The binder covered a largely helical surface of a reverse transcriptase zinc-binding domain protein from Asteroideae, where aromatic and aliphatic side chains lay among charged ones. The starting design was a 74-residue minibinder with four helices.

Target sequence: MWRANLDRIPTLVALTRRNILFGDNICSMCGDTEESTDHIFTACIIANGVWDAICTWCNIPKGFLFSFQDIIEMANRVDGSRVRKQVVYGVIVLTCWCIWKARNEKRFNNVEIKVPKIVTDVKSLGYLWYRNRFNGGKVDWKGWNLFCIDIV

Starting binder sequence: SEFDRMDEEDVAKLSDEDLERVVMENLSYRMGPELAQKMFKNPGSFEAFERLMFEGMAKNEKVQYEESLRRKNQ

Helices 1 and 2 of the binder lay against the target's Tyr127, Leu128 and Trp141, while helices 3 and 4 met a stretch including its Val93, Trp97, Trp100 and Phe108. Each mutant was made from, and compared with, the best design so far, termed the template. All structures and binding effects were computed, and only experiments could confirm them.

## Asn60→Leu

With Asn60→Leu applied, predicted binding was reduced. In helix 4, Asn60 had packed on target Trp97 and hydrogen-bonded to target Asn104. Leucine kept the packing but could not form that bond, which may explain the decline.

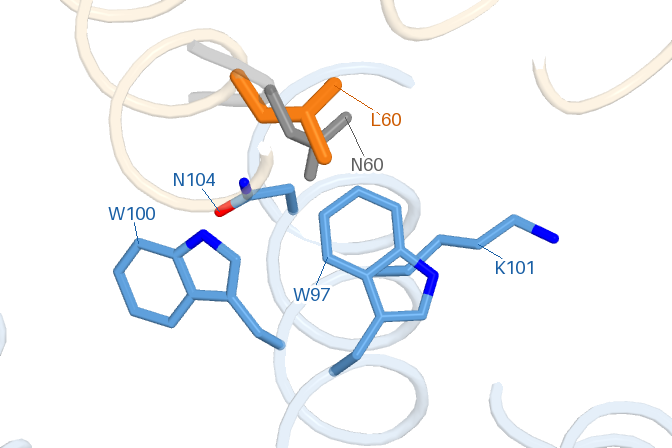
Asn60→Leu near target Trp97 and Asn104, with the old side chain gray, the new one orange and target residues blue. These views use one predicted model apiece and draw its polar contacts as dashes; only those that persist from model to model count as bonds in the text.

## Met31→Phe

Following Met31→Phe, the target was expected to be bound far more weakly. Both side chains packed on target Trp97 from helix 3, but binder Asn26 and Arg30 lost contacts, suggesting that the rigid ring disturbed its neighbours.

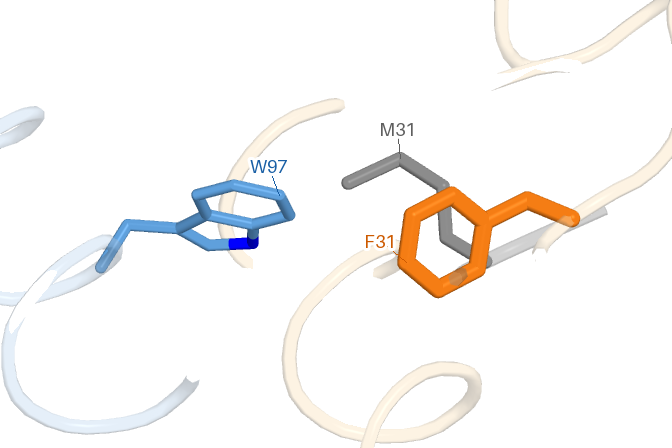
Met31→Phe beside target Trp97.

## Asp7→Tyr

Introducing Asp7→Tyr gave a much weaker predicted binder. This loop position had only grazed target Thr120, and tyrosine packed against it. However, binder Phe3 lost its backbone hydrogen bond to target Lys117 and binder Asp4 its salt bridge to target Lys101, perhaps because the ring displaced the loop.

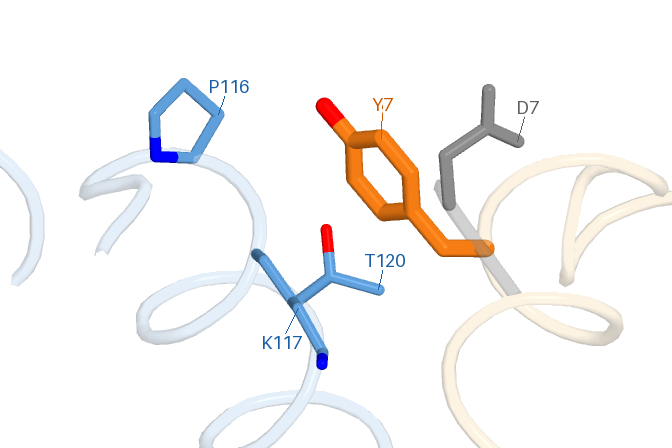
Asp7→Tyr near target Lys117 and Thr120.

## Leu19→Gln

For the Leu19→Gln mutant, computed affinity declined sharply. Leu19, in helix 2, had packed on target Tyr127 and Trp141, rings probably ill suited to a polar amide. The mutant could not be placed reliably on the target.

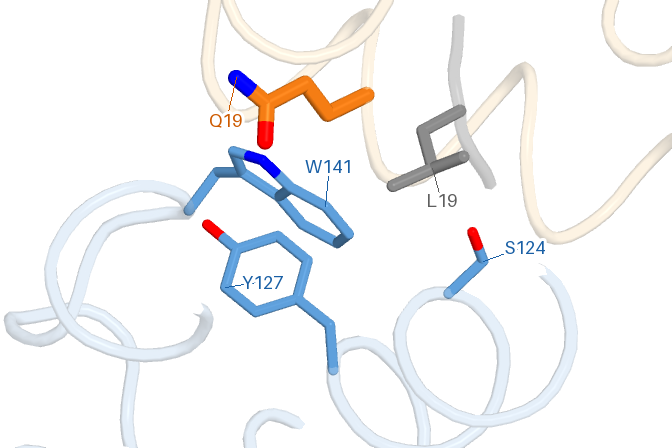
Leu19→Gln, overlaid on the template's pose, near target Tyr127 and Trp141.

## Glu20→Thr

The Glu20→Thr mutant was predicted to be an impaired binder. Glu20 had rested on target Leu128 from helix 2, whereas the shorter threonine scarcely reached it. Side-chain length therefore seemed useful here.

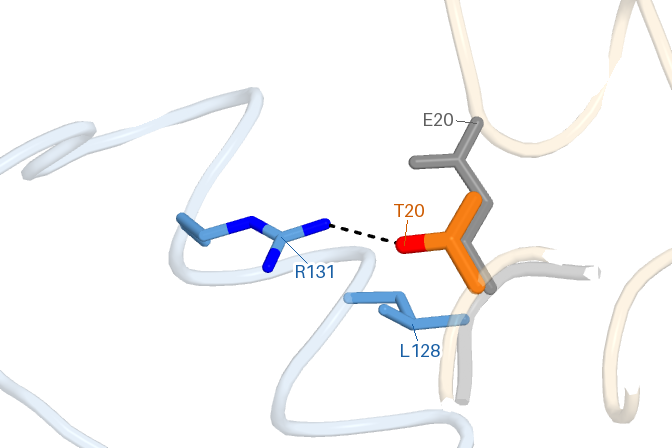
Glu20→Thr near target Leu128 and Arg131.

## Val23→Phe

With Val23→Phe applied, modelled binding was greatly reduced. Valine, in helix 2, had packed on target Leu125 and Leu128. Phenylalanine left Leu125 and reached target Ser124, Tyr127 and Trp141, while binder Glu20 lost its contact with Leu128. The ring probably crowded a site suited to something smaller.

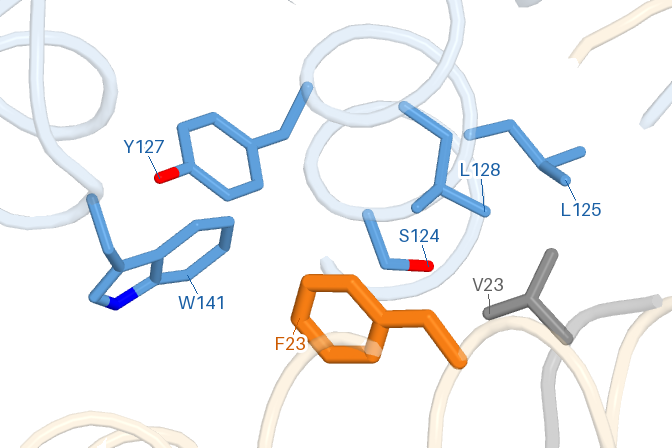
Val23→Phe among target Leu125, Tyr127, Leu128 and Trp141.

## Ala12→Trp + Phe46→Val

Following Ala12→Trp + Phe46→Val, the target was predicted to be bound far less well, and in a different pose. In helix 1, tryptophan engaged target Trp141, which alanine had only brushed. In helix 4, Phe46 had packed on target Trp2, Gln86, Trp129 and Arg133, whereas valine met only target Arg8. Neither mutation could be blamed individually.

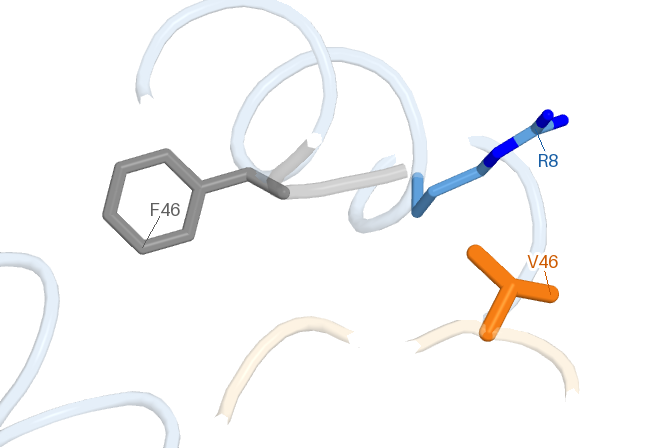
Phe46→Val near target Arg8, with the template overlaid on the new pose.

## Ala58→Arg + Asn60→Arg

Introducing Ala58→Arg + Asn60→Arg in helix 4 left a much weaker predicted binder. Ala58 had made no persistent contact; arginine packed on target Leu15 but approached the similarly charged target Arg18. Arg60 gave up the contacts with target Trp97 and Asn104. Either repulsion or these losses could have contributed.

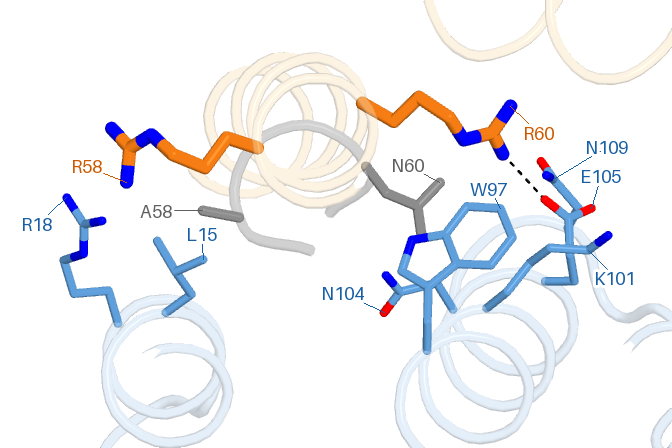
Ala58→Arg + Asn60→Arg near target Leu15, Arg18, Trp97 and Asn104.

## Glu61→Lys

For the Glu61→Lys mutant, predicted affinity declined. Glu61, in helix 4, had formed a salt bridge with target Arg103. Lysine instead hydrogen-bonded to the backbone of target Ile20 and lost the packing on target Asn104 and Phe108. Its new contacts apparently did not offset the charge reversal.

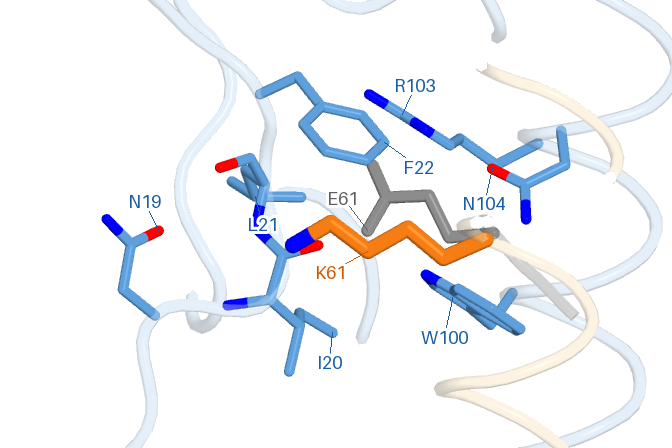
Glu61→Lys near target Ile20, Trp100 and Arg103.

## Glu8→Asn + Val11→Asn

The Glu8→Asn + Val11→Asn mutant was modelled as a severely impaired binder. Position 8 lost its hydrogen bond to target Asn145, and position 11 most of its contact with target Trp141. Together, the mutations probably loosened helix 1.

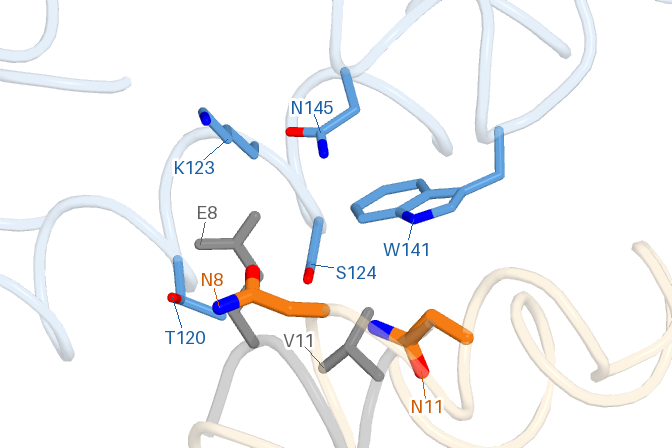
Glu8→Asn + Val11→Asn near target Trp141 and Asn145.

## Leu19→Ala

With Leu19→Ala applied, predicted binding fell steeply, and again no dependable pose emerged. Alanine is nonpolar but short, so this result and that for glutamine suggested that target Tyr127 and Trp141 required both bulk and hydrophobicity.

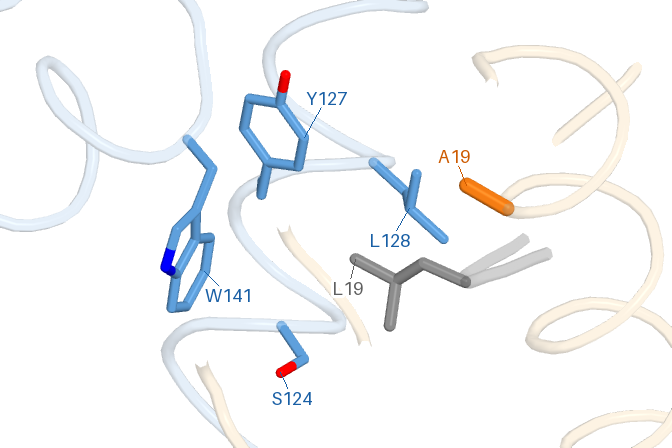
Leu19→Ala near target Tyr127 and Trp141.

## Ala58→Ser

Following Ala58→Ser, the target was expected to be bound less well. Neither residue touched it consistently, so direct contacts offered no explanation. The pose shifted, however, and binder Phe40 and Gly44 lost backbone hydrogen bonds to target Asn132 and Arg133, respectively.

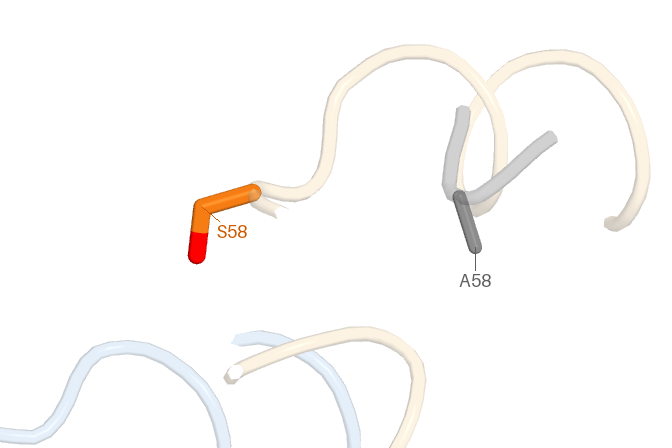
Ala58→Ser, with the template overlaid on the new pose and no target residue near enough to draw.

## Pro33→Ile

Introducing Pro33→Ile gave a stronger predicted binder, which became the template. Proline, in helix 3, had made no lasting contact, whereas isoleucine packed on target Leu125, Leu128 and Trp129. The pose shifted, and binder Ser28 gained a backbone hydrogen bond to target Trp97. Covering this hydrophobic patch probably helped, as might removing a proline from a helix.

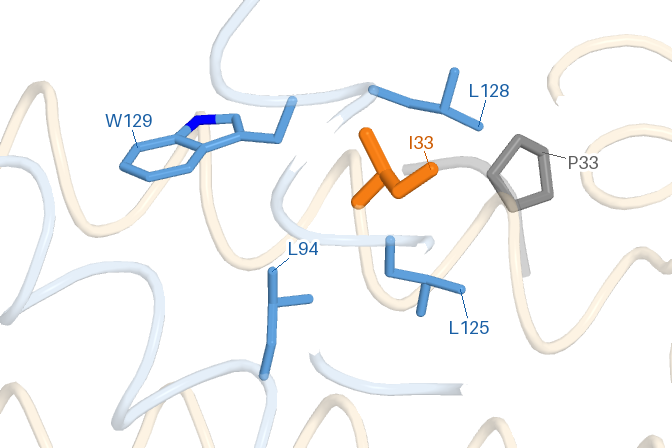
Pro33→Ile near target Leu125, Leu128 and Trp129, with the previous template overlaid on the new pose.

## Gln37→Asp + Met57→Leu

For the Gln37→Asp + Met57→Leu mutant, computed affinity improved, and both mutations joined Ile33 in the template. In helix 3, aspartate kept glutamine's hydrogen bond to target Trp129, packed on that ring and added a salt bridge to target Arg133. In helix 4, leucine retained methionine's contacts with target Phe41 and Trp100 and exchanged target Cys96 for Trp97. The charge pair and the altered packing were both plausible contributors.

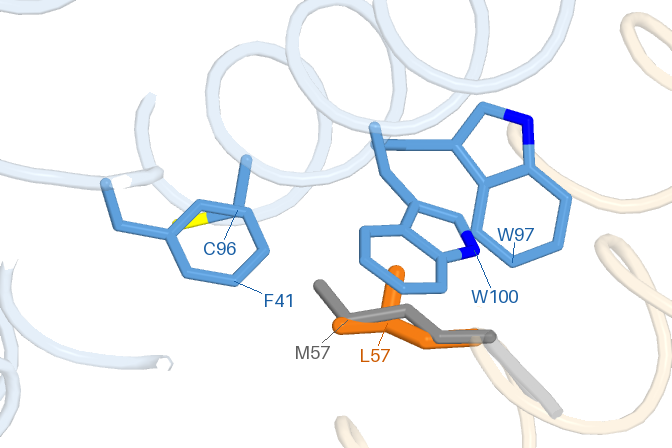
Met57→Leu among target Phe41, Cys96, Trp97 and Trp100.

## Asn60→Tyr

The Asn60→Tyr mutant was predicted to be an impaired binder. In this template, Asn60 simply packed on target Trp97. Tyrosine also reached target Trp100, Lys101 and Asn104, but binder Glu61 lost its packing on Asn104. The extra bulk may have competed with neighbouring contacts.

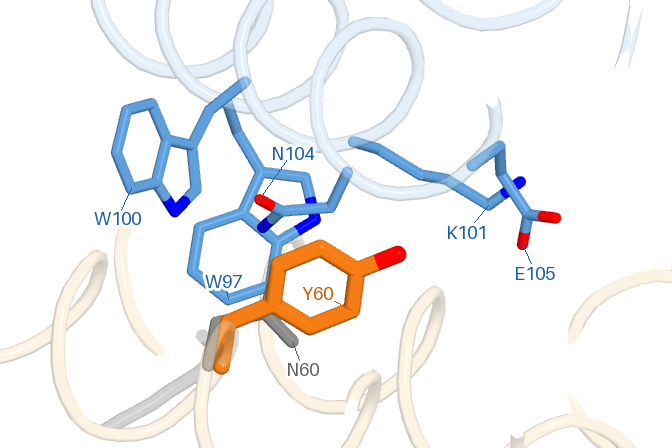
Asn60→Tyr among target Trp97, Trp100, Lys101 and Asn104.

## Leu57→His

With Leu57→His applied, modelled binding was much reduced and the pose moved. Histidine hydrogen-bonded to the backbone of target Trp97, but lost leucine's packing on target Phe41 and its backbone bond to target Trp100. A polar ring seemed a poor match for this aromatic pocket.

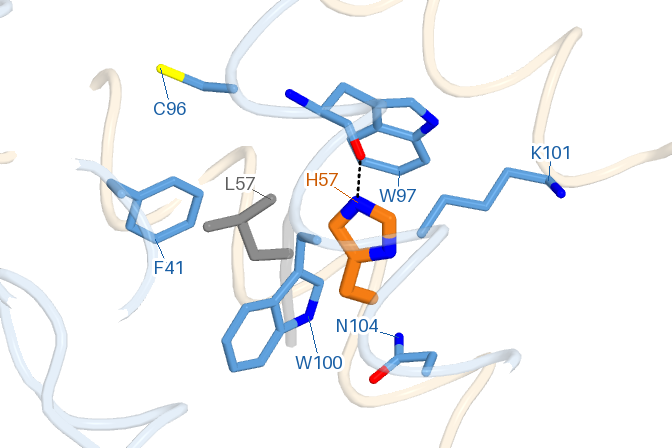
Leu57→His among target Phe41, Trp97, Trp100 and Lys101.

## Asp4→Ser + Leu57→Gly

Following Asp4→Ser + Leu57→Gly, the target was expected to be bound far more weakly. Loop position 4 only skimmed the target with either residue. Glycine vacated the pocket of target Phe41, Trp97 and Trp100 and may have destabilized helix 4, making it the likelier cause, although it was not tested alone.

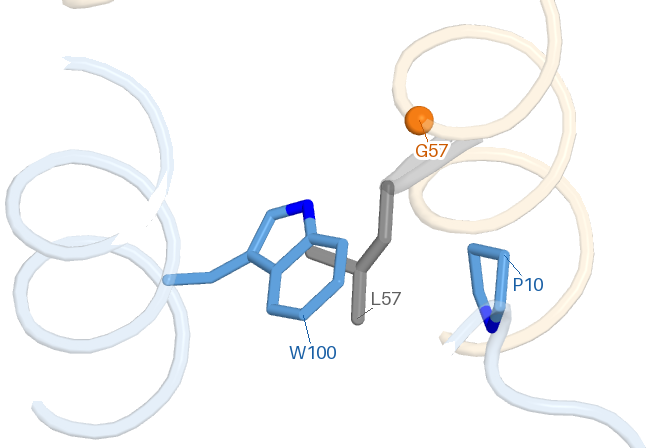
Leu57→Gly near target Pro10 and Trp100, with the template overlaid on the new pose.

## Asp37→Glu

Introducing Asp37→Glu left predicted binding about the same, and the template was retained. Glutamate no longer packed on target Trp129, but preserved the hydrogen bond to it and the salt bridge to target Arg133. Either acid apparently sufficed.

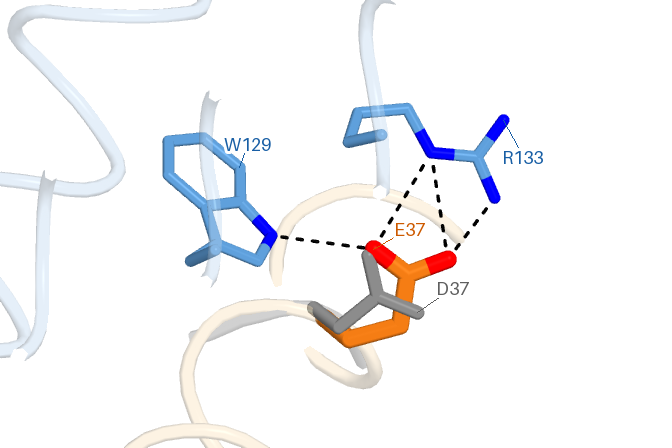
Asp37→Glu beside target Trp129 and Arg133.

## The final design and the target's preferences

The best design carried Pro33→Ile + Gln37→Asp + Met57→Leu. It was predicted to bind far better than the starting design, with a confidently modelled interface.

Final binder sequence: SEFDRMDEEDVAKLSDEDLERVVMENLSYRMGIELADKMFKNPGSFEAFERLMFEGLAKNEKVQYEESLRRKNQ

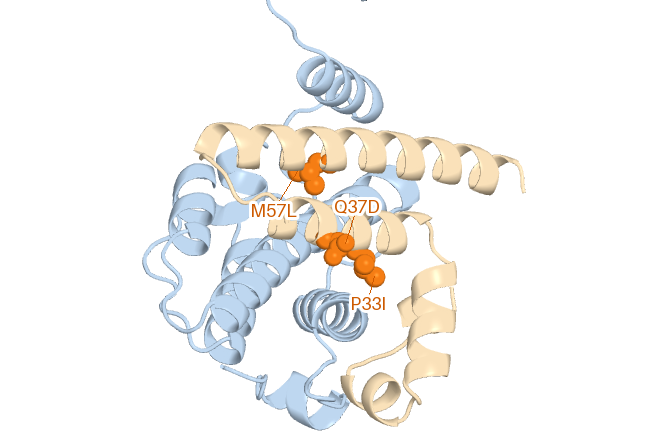
The final complex, with the target pale blue, the binder pale orange and the mutated side chains as orange spheres.

The predictions favored aliphatic side chains of fitting size on the target's hydrophobic patches: binder Leu19 against Tyr127 and Trp141, Val23 against Leu125 and Leu128, Ile33 against those leucines and Trp129, and Leu57 among Phe41, Trp97 and Trp100. They also favored flexible Met31 on target Trp97, glutamate at 61 opposite target Arg103, and either acid at 37 opposite target Arg133, although the benefit of Asp37 was never separated from that of Leu57. Binder Glu20, Ala58 and Asn60 were best left unchanged.

The predictions disfavored polar or very small residues at binder positions 19 and 57, a positive charge at 61, and aromatic rings at 7, 23, 31 and 60, where added bulk generally came at the expense of existing contacts.